Biochemist: The target is the vanillate O-demethylase oxidoreductase VanB from Methylobacillus sp. MM3.

Target sequence: MTSETDQIERSIVINAPRDRVWQAISDAEEFGTWFGANLKGLTFAPGQRTRGIIDTAMCGHDDCYFDVVIERIEPQNLLSFRWHPYAIDPAANYTQEQPTLVTFTLKDAPGNGTLLTVVESGFDNIPPARRLEAFRMNDRGWAYQLDNIANHVRA

Starting minibinder: SPPEEFIRSMRRKLSEFRRRFDAVDADSEEELDELIEYGFDMMDEVEELGREVSDMSEEEKEEKNALIGGFNRLLVRVQRLRAKARRRQ

The two are predicted to dock like this:
């Protein structure tokens, strides 16, 4: 049985065709552009670890990393990966924690638009000492990042 | 206008959060905890106020997004300070 805070779900309707929205999330360099990480030269592939430094303006003087293992890619329908949510402390070792699963899905929306949904699940497996803060930050973070994707696609 | 007032309110809240960040005792876990909750409370207020605002221009939407990013960045910085302070205890 999972708790009410095991899962984040956020969605946005983007006024753009599904193939354009898919390009924005499935191309690693574009993903990095809206997410705020350097993923230049990388390619998402199932089972592949993808790692890039997050913009230093966010983290002050210490590096933060976008650091995921890609799980599924279903062209124009679904992208999923696993990571350690809100892993912002450079002195911490998150590798002992169970990762959460992030899943993007796309559906058609009226007016040749796209409904983009992000779900992040598995927060119940995050250590209690940091679980609620990781959930709160990532919940807000996904709302923010969905807006970033919409802005990126429009540009 | 409601969008302009909302953006001005966001600017004021971010400015106050930054002022508190600049003044916080980086060695005090209690002050850092309080500042983190202040930041979450400000973000909750911004989200609630934003739900009642419509007809934002593209420039206003971009500024809103940038301001939300500013809140997020300060929260990360405070939480990192708290992690560092906890290690010194």
């Amino acid at each position: 049985m999972t708790s009410e805070t095991d899962q984040i779900e956020r969605s946005i309707v983007i006024n753009a065709p599904r193939d354009r929205v898919w390009q924005a999330i499935s191309d690693a360099e574009e993903f990095g552009t809206w997410f705020g990480a350097n993923l230049k030269g990388l390619t998402f592939a199932p089972g592949q670890r993808t790692r890039g430094i997050i913009d230093t303006a966010m983290c002050g003087h210490d590096d933060c990393y976008f650091d995921v293992v890609i799980e599924r890619i279903e062209p124009q329908n679904l992208l999923s990966f696993r990571w350690h949510p809100y892993a912002i402390d450079p002195a911490a070792n998150y590798t002992q924690e169970q990762p959460t699963l992030v899943t993007f899905t796309l559906k058609d929306a009226p007016g040749n638009g796209t409904l983009l949904t992000v779900v992040e699940s598995g927060f119940d497996n995050i250590p209690p000492a940091r679980r609620l803060e990781a959930f709160r930050m990532n919940d807000r973070g996904w709302a923010y990042q969905l807006d970033n994707i919409a802005n990126h696609v429009r540009a | 206008s409601p969008p302009e007032e909302f953006i001005r309110s966001m600017r004021r809240k971010l400015s106050e959060f930054r002022r508190r960040f600049d003044a916080v005792d980086a060695d005090s876990e209690e002050e850092l905890d309080e500042l983190i909750e202040y930041g979450f409370d400000m973000m909750d207020e911004v989200e609630e106020l934003g739900r009642e605002v419509s007809d934002m221009s593209e420039e206003e939407k971009e500024e809103k997004n940038a301001l939300i990013g500013g809140f997020n960045r300060l929260l990360v910085r405070v939480q990192r300070l708290r992690a560092k302070a906890r290690r010194r205890q």

Structural biologist: Nothing here is measured in a lab: the structures are predicted, and each effect is judged by a model's interface score.

Biochemist: The first round swaps two binder residues, Glu58Lys + Arg73Glu. What happens?

Structural biologist: Predicted affinity is about unchanged, so the starting design remains the baseline. Lys58 loses the salt bridge to the target's Arg154. Position 73 leaves the target's Met58 to touch Ala57 and hydrogen-bond with His61, which may compensate.

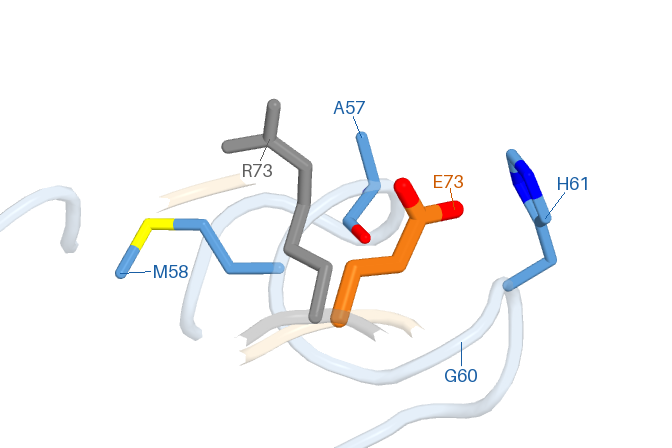
Arg73Glu near Ala57, Met58, Gly60 and His61, with the old side chain gray, the new one orange and target residues blue. Each close-up shows one of several predicted models, with close polar atoms joined by dashes; the description keeps to bonds found in a majority of the models.

Biochemist: What about Met43Ala, in the binder's second helix?

Structural biologist: It is superior by the score and becomes the baseline. Methionine lies against the target's Arg140, which alanine only grazes. Less contact doesn't explain a gain, though the long, flexible methionine may fit poorly here.

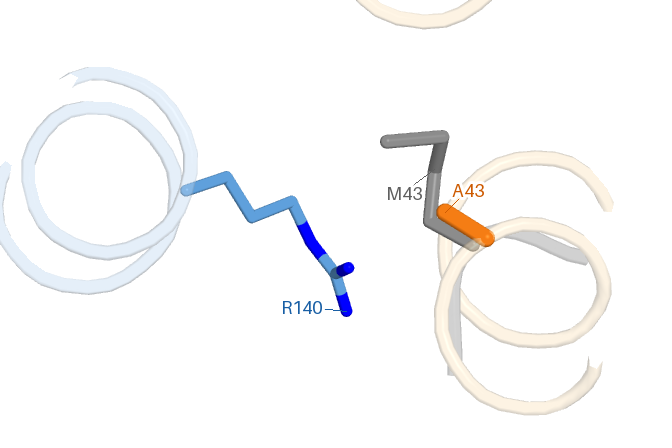
Met43Ala beside the target's Arg140.

Biochemist: And Gln79Asn + Ala83Leu, in the third helix?

Structural biologist: That design is far less likely to bind, by the model, and is dropped. Asn79 keeps the hydrogen bond to the target's Tyr86 and adds contact with Glu133. Leu83 presses against the target's Asp89, which alanine hardly reaches, and the binder's Arg80 loses Pro90. A greasy side chain may crowd that charged loop, but neither swap is isolated.

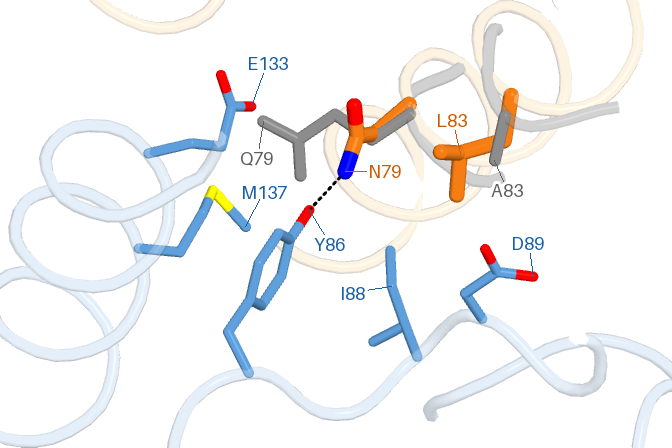
Gln79Asn + Ala83Leu with the target's Tyr86, Ile88, Asp89, Glu133 and Met137.

Biochemist: How does Arg73Glu + Arg82Tyr fare?

Structural biologist: Predicted affinity decreases sharply, and the baseline stays. The model cannot place this binder reliably. In the baseline, Arg73 rests on the target's Ala57 and Met58, and Arg82 pairs with its Glu133. Since Glu73 is tolerated in the first round, losing Arg82's salt bridge is the likelier cause.

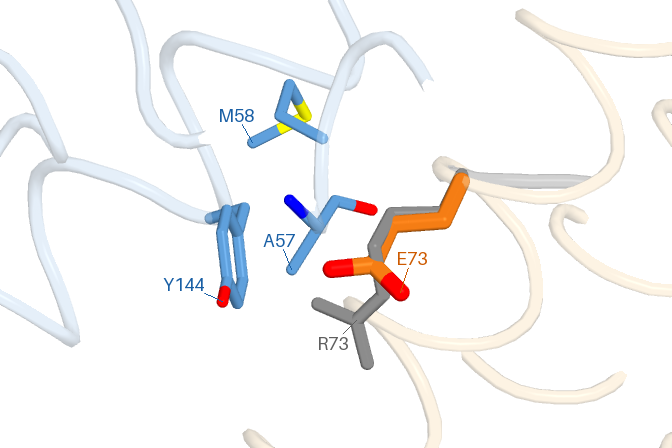
Arg73Glu, laid onto the earlier design's pose, near the target's Ala57, Met58 and Tyr144.

Biochemist: And Arg73Trp alone?

Structural biologist: The score is essentially level, so arginine stays. Tryptophan keeps the target's Met58 but not Ala57, and the binder's Glu47 and Arg80 each lose a salt bridge. Position 73 apparently needs no positive charge.

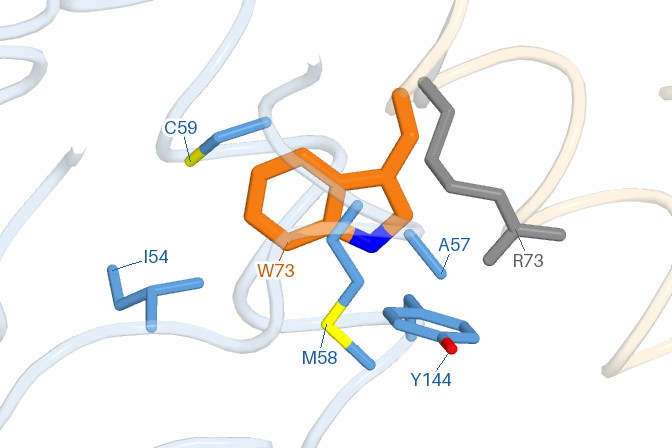
Arg73Trp with the target's Ile54, Ala57, Met58, Cys59 and Tyr144.

Biochemist: What does Ile36Val do in the second helix?

Structural biologist: It makes no clear difference to predicted affinity and isn't kept. Both side chains only brush the target's Glu133, so one carbon fewer probably matters little.

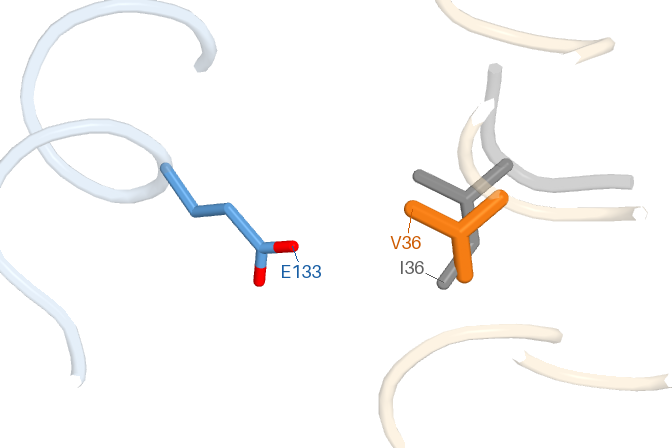
Ile36Val near the target's Glu133.

Biochemist: How about Asn65Gln + Asn72Leu, in the third helix?

Structural biologist: Predicted affinity increases, and both join the baseline. The asparagines make only glancing contact with the target. The longer Gln65 lies against its Tyr144 and hydrogen-bonds to that residue's backbone and to Asn148. Leu72 also settles on Tyr144, a natural pairing of hydrocarbon and aromatic ring. Either swap could be responsible.

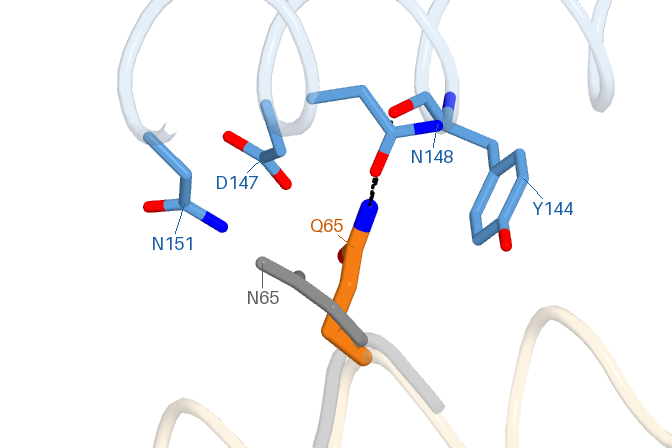
Asn65Gln with the target's Tyr144, Asp147, Asn148 and Asn151.

Biochemist: And Ser54Thr + Gln65Asn?

Structural biologist: By the model, binding is about as likely, so the baseline holds. Position 54, in a binder loop, has no lasting target contact either way. Asn65 loses the backbone hydrogen bond, but touches the target's Tyr144 and Asp147 and still bonds to Asn148. This suggests Leu72 supplies most of the previous gain.

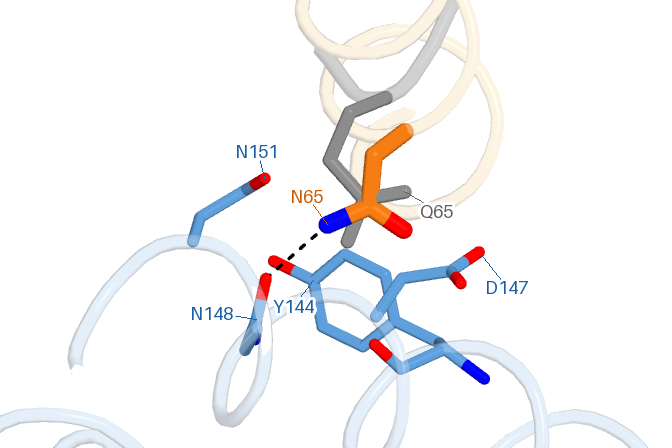
Gln65Asn with the target's Tyr144, Asp147, Asn148 and Asn151.

Biochemist: What does Gln65Tyr give?

Structural biologist: A design inferior by the score, so glutamine stays. Tyrosine gives up the target's Tyr144 and both hydrogen bonds, lying against Asp147 and Asn151 instead. Its rigid ring may be too large for the spot glutamine occupies.

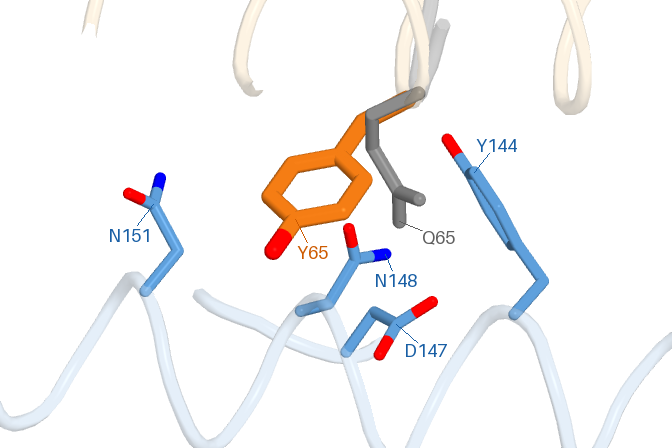
Gln65Tyr with the target's Tyr144, Asp147, Asn148 and Asn151.

Biochemist: And Glu47Asp + Ile68Ala?

Structural biologist: Predicted affinity holds roughly steady, and neither is adopted. The shorter Asp47 keeps the salt bridge to the target's Arg140 but loses the one to Arg10. Ala68 still touches the target's Tyr144, as isoleucine does. Neither the Arg10 bridge nor bulk at 68 looks essential.

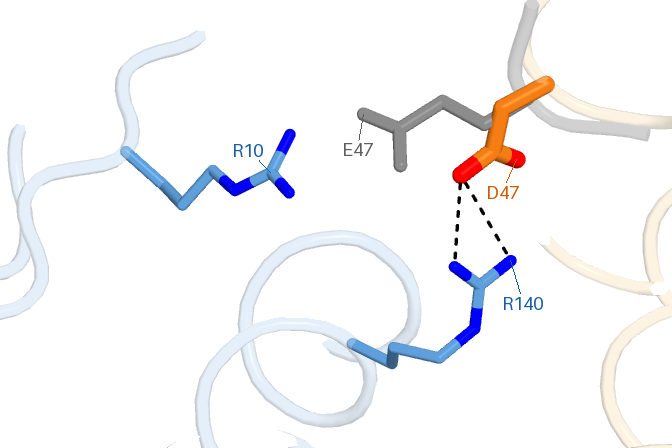
Glu47Asp with the target's Arg10 and Arg140.

Biochemist: What comes of Phe40Tyr?

Structural biologist: It is neither superior nor inferior by the score, so phenylalanine remains. Both rings sit on the target's Arg136 and Met137, and the added hydroxyl shows no hydrogen bond to the target.

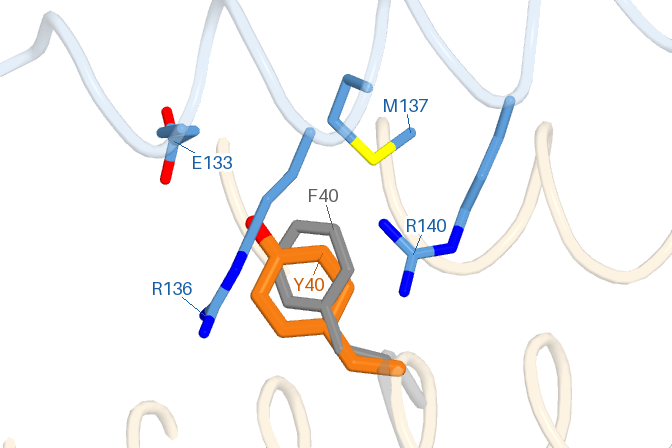
Phe40Tyr with the target's Glu133, Arg136, Met137 and Arg140.

Biochemist: And Ile68Trp?

Structural biologist: The model finds it about equally likely to bind, and isoleucine stays. Tryptophan meets the same target residue, Tyr144, and gains no other partner. With alanine also tolerated, this position seems indifferent to size.

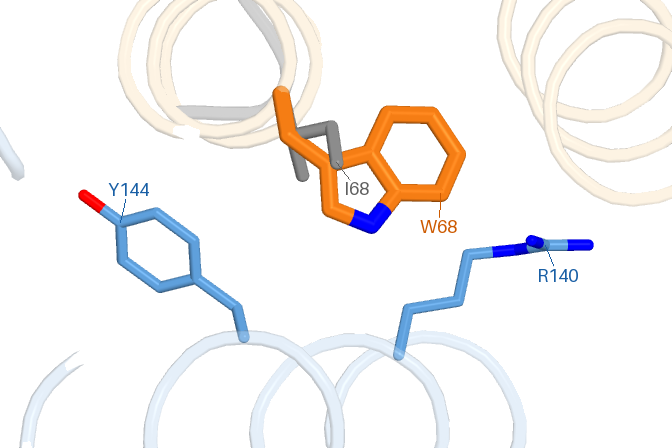
Ile68Trp with the target's Arg140 and Tyr144.

Biochemist: How does Leu75Ile + Gln79Ala compare?

Structural biologist: Predicted affinity is much the same, leaving the baseline in place. Ile75 covers the target's Met137 as leucine does. Ala79 trades the hydrogen bond and contact with the target's Tyr86 for contact with Ile88, so that bond appears dispensable.

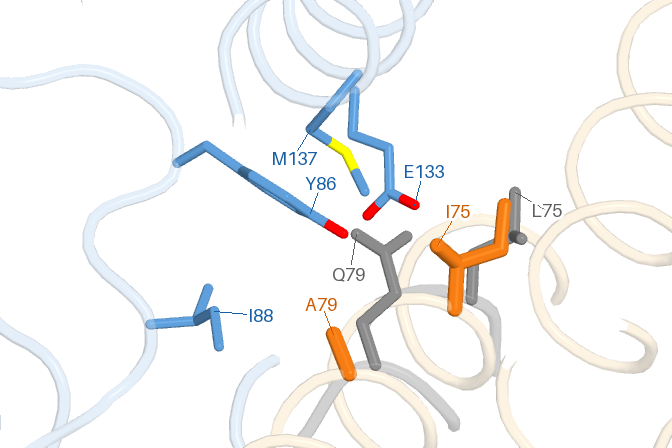
Leu75Ile + Gln79Ala with the target's Tyr86, Ile88, Glu133 and Met137.

Biochemist: What about Gln65Leu?

Structural biologist: The score shows no real change, so it isn't carried forward. Leucine cannot make glutamine's hydrogen bonds, but touches the target's Tyr144, Asp147, Asn148 and Asn151. Every side chain tolerated here reaches Tyr144, whereas tyrosine doesn't, so fit may matter more than polarity.

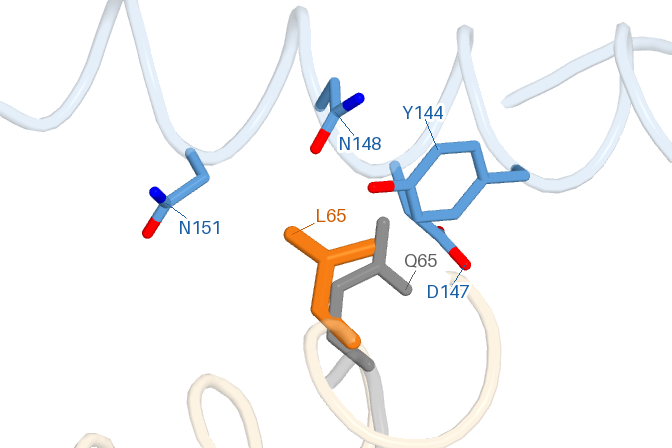
Gln65Leu with the target's Tyr144, Asp147, Asn148 and Asn151.

Biochemist: And Ala43Leu + Gln79Ala?

Structural biologist: This design is more likely to bind, by the model, and becomes the baseline. Leu43 lies against the target's Arg140, as Ala43 by now does. Ala79 loses glutamine's hydrogen bond but nestles against the target's Tyr86 and Ile88, while the binder's Asp41 gains a salt bridge to Arg136. Ala79 brings no gain alongside Ile75, which hints at Leu43, though it isn't tested alone. Branched leucine may suit arginine's hydrocarbon stem better than methionine does.

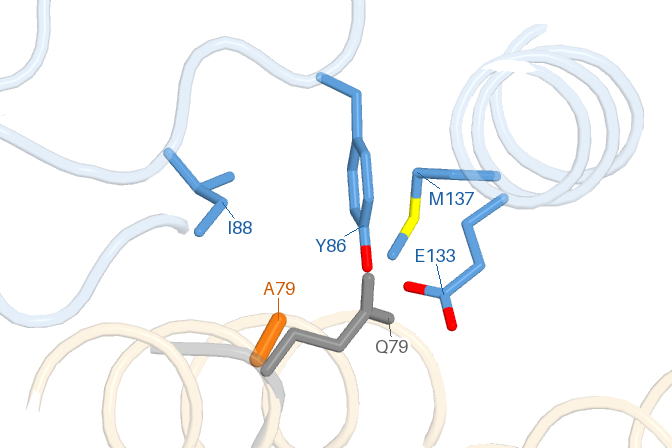
Gln79Ala with the target's Tyr86, Ile88, Glu133 and Met137.

Biochemist: Which design is best overall?

Structural biologist: That one, carrying Met43Leu + Asn65Gln + Asn72Leu + Gln79Ala relative to the start. It is far superior by the score, with a confidently predicted interface.

Final sequence: SPPEEFIRSMRRKLSEFRRRFDAVDADSEEELDELIEYGFDMLDEVEELGREVSDMSEEEKEEKQALIGGFLRLLVRVARLRAKARRRQ

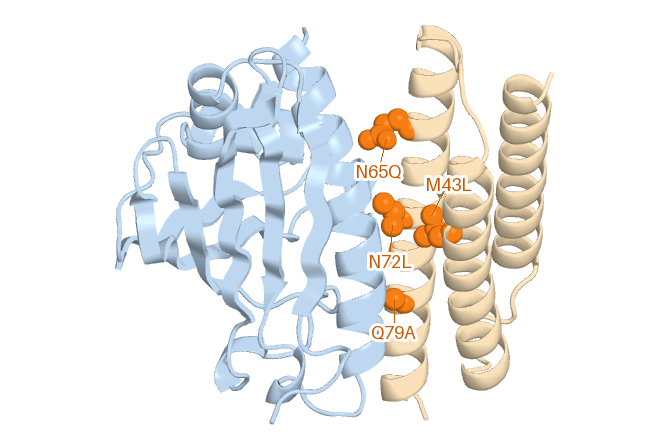
The final complex, with the target pale blue, the binder pale orange and side chains that differ from the start as orange spheres.

Biochemist: So what does this target want from a binder?

Structural biologist: The predictions favor two helices with nonpolar contacts bordered by complementary charges. The binder's Phe40 and Leu75 cover the target's Met137, Leu43 meets Arg140, and Leu72 meets Tyr144. The binder's Val76, Ala79 and Arg80 gather around the target's Ile88.

For charge, the modelled binder sets acidic residues at 37, 41, 44 and 47 against the target's Arg136 and Arg140, and arginines at 82 and 87 against its Glu133 and Asp89. Most of these pairs are never tested individually.

Binder position 65 takes a medium-sized side chain, polar or not, while 68 and 73 are permissive. The predictions argue against methionine at 43 and tyrosine at 65. They also warn against replacing Arg82 with tyrosine and against combining Asn79 with Leu83, though both warnings rest on paired swaps.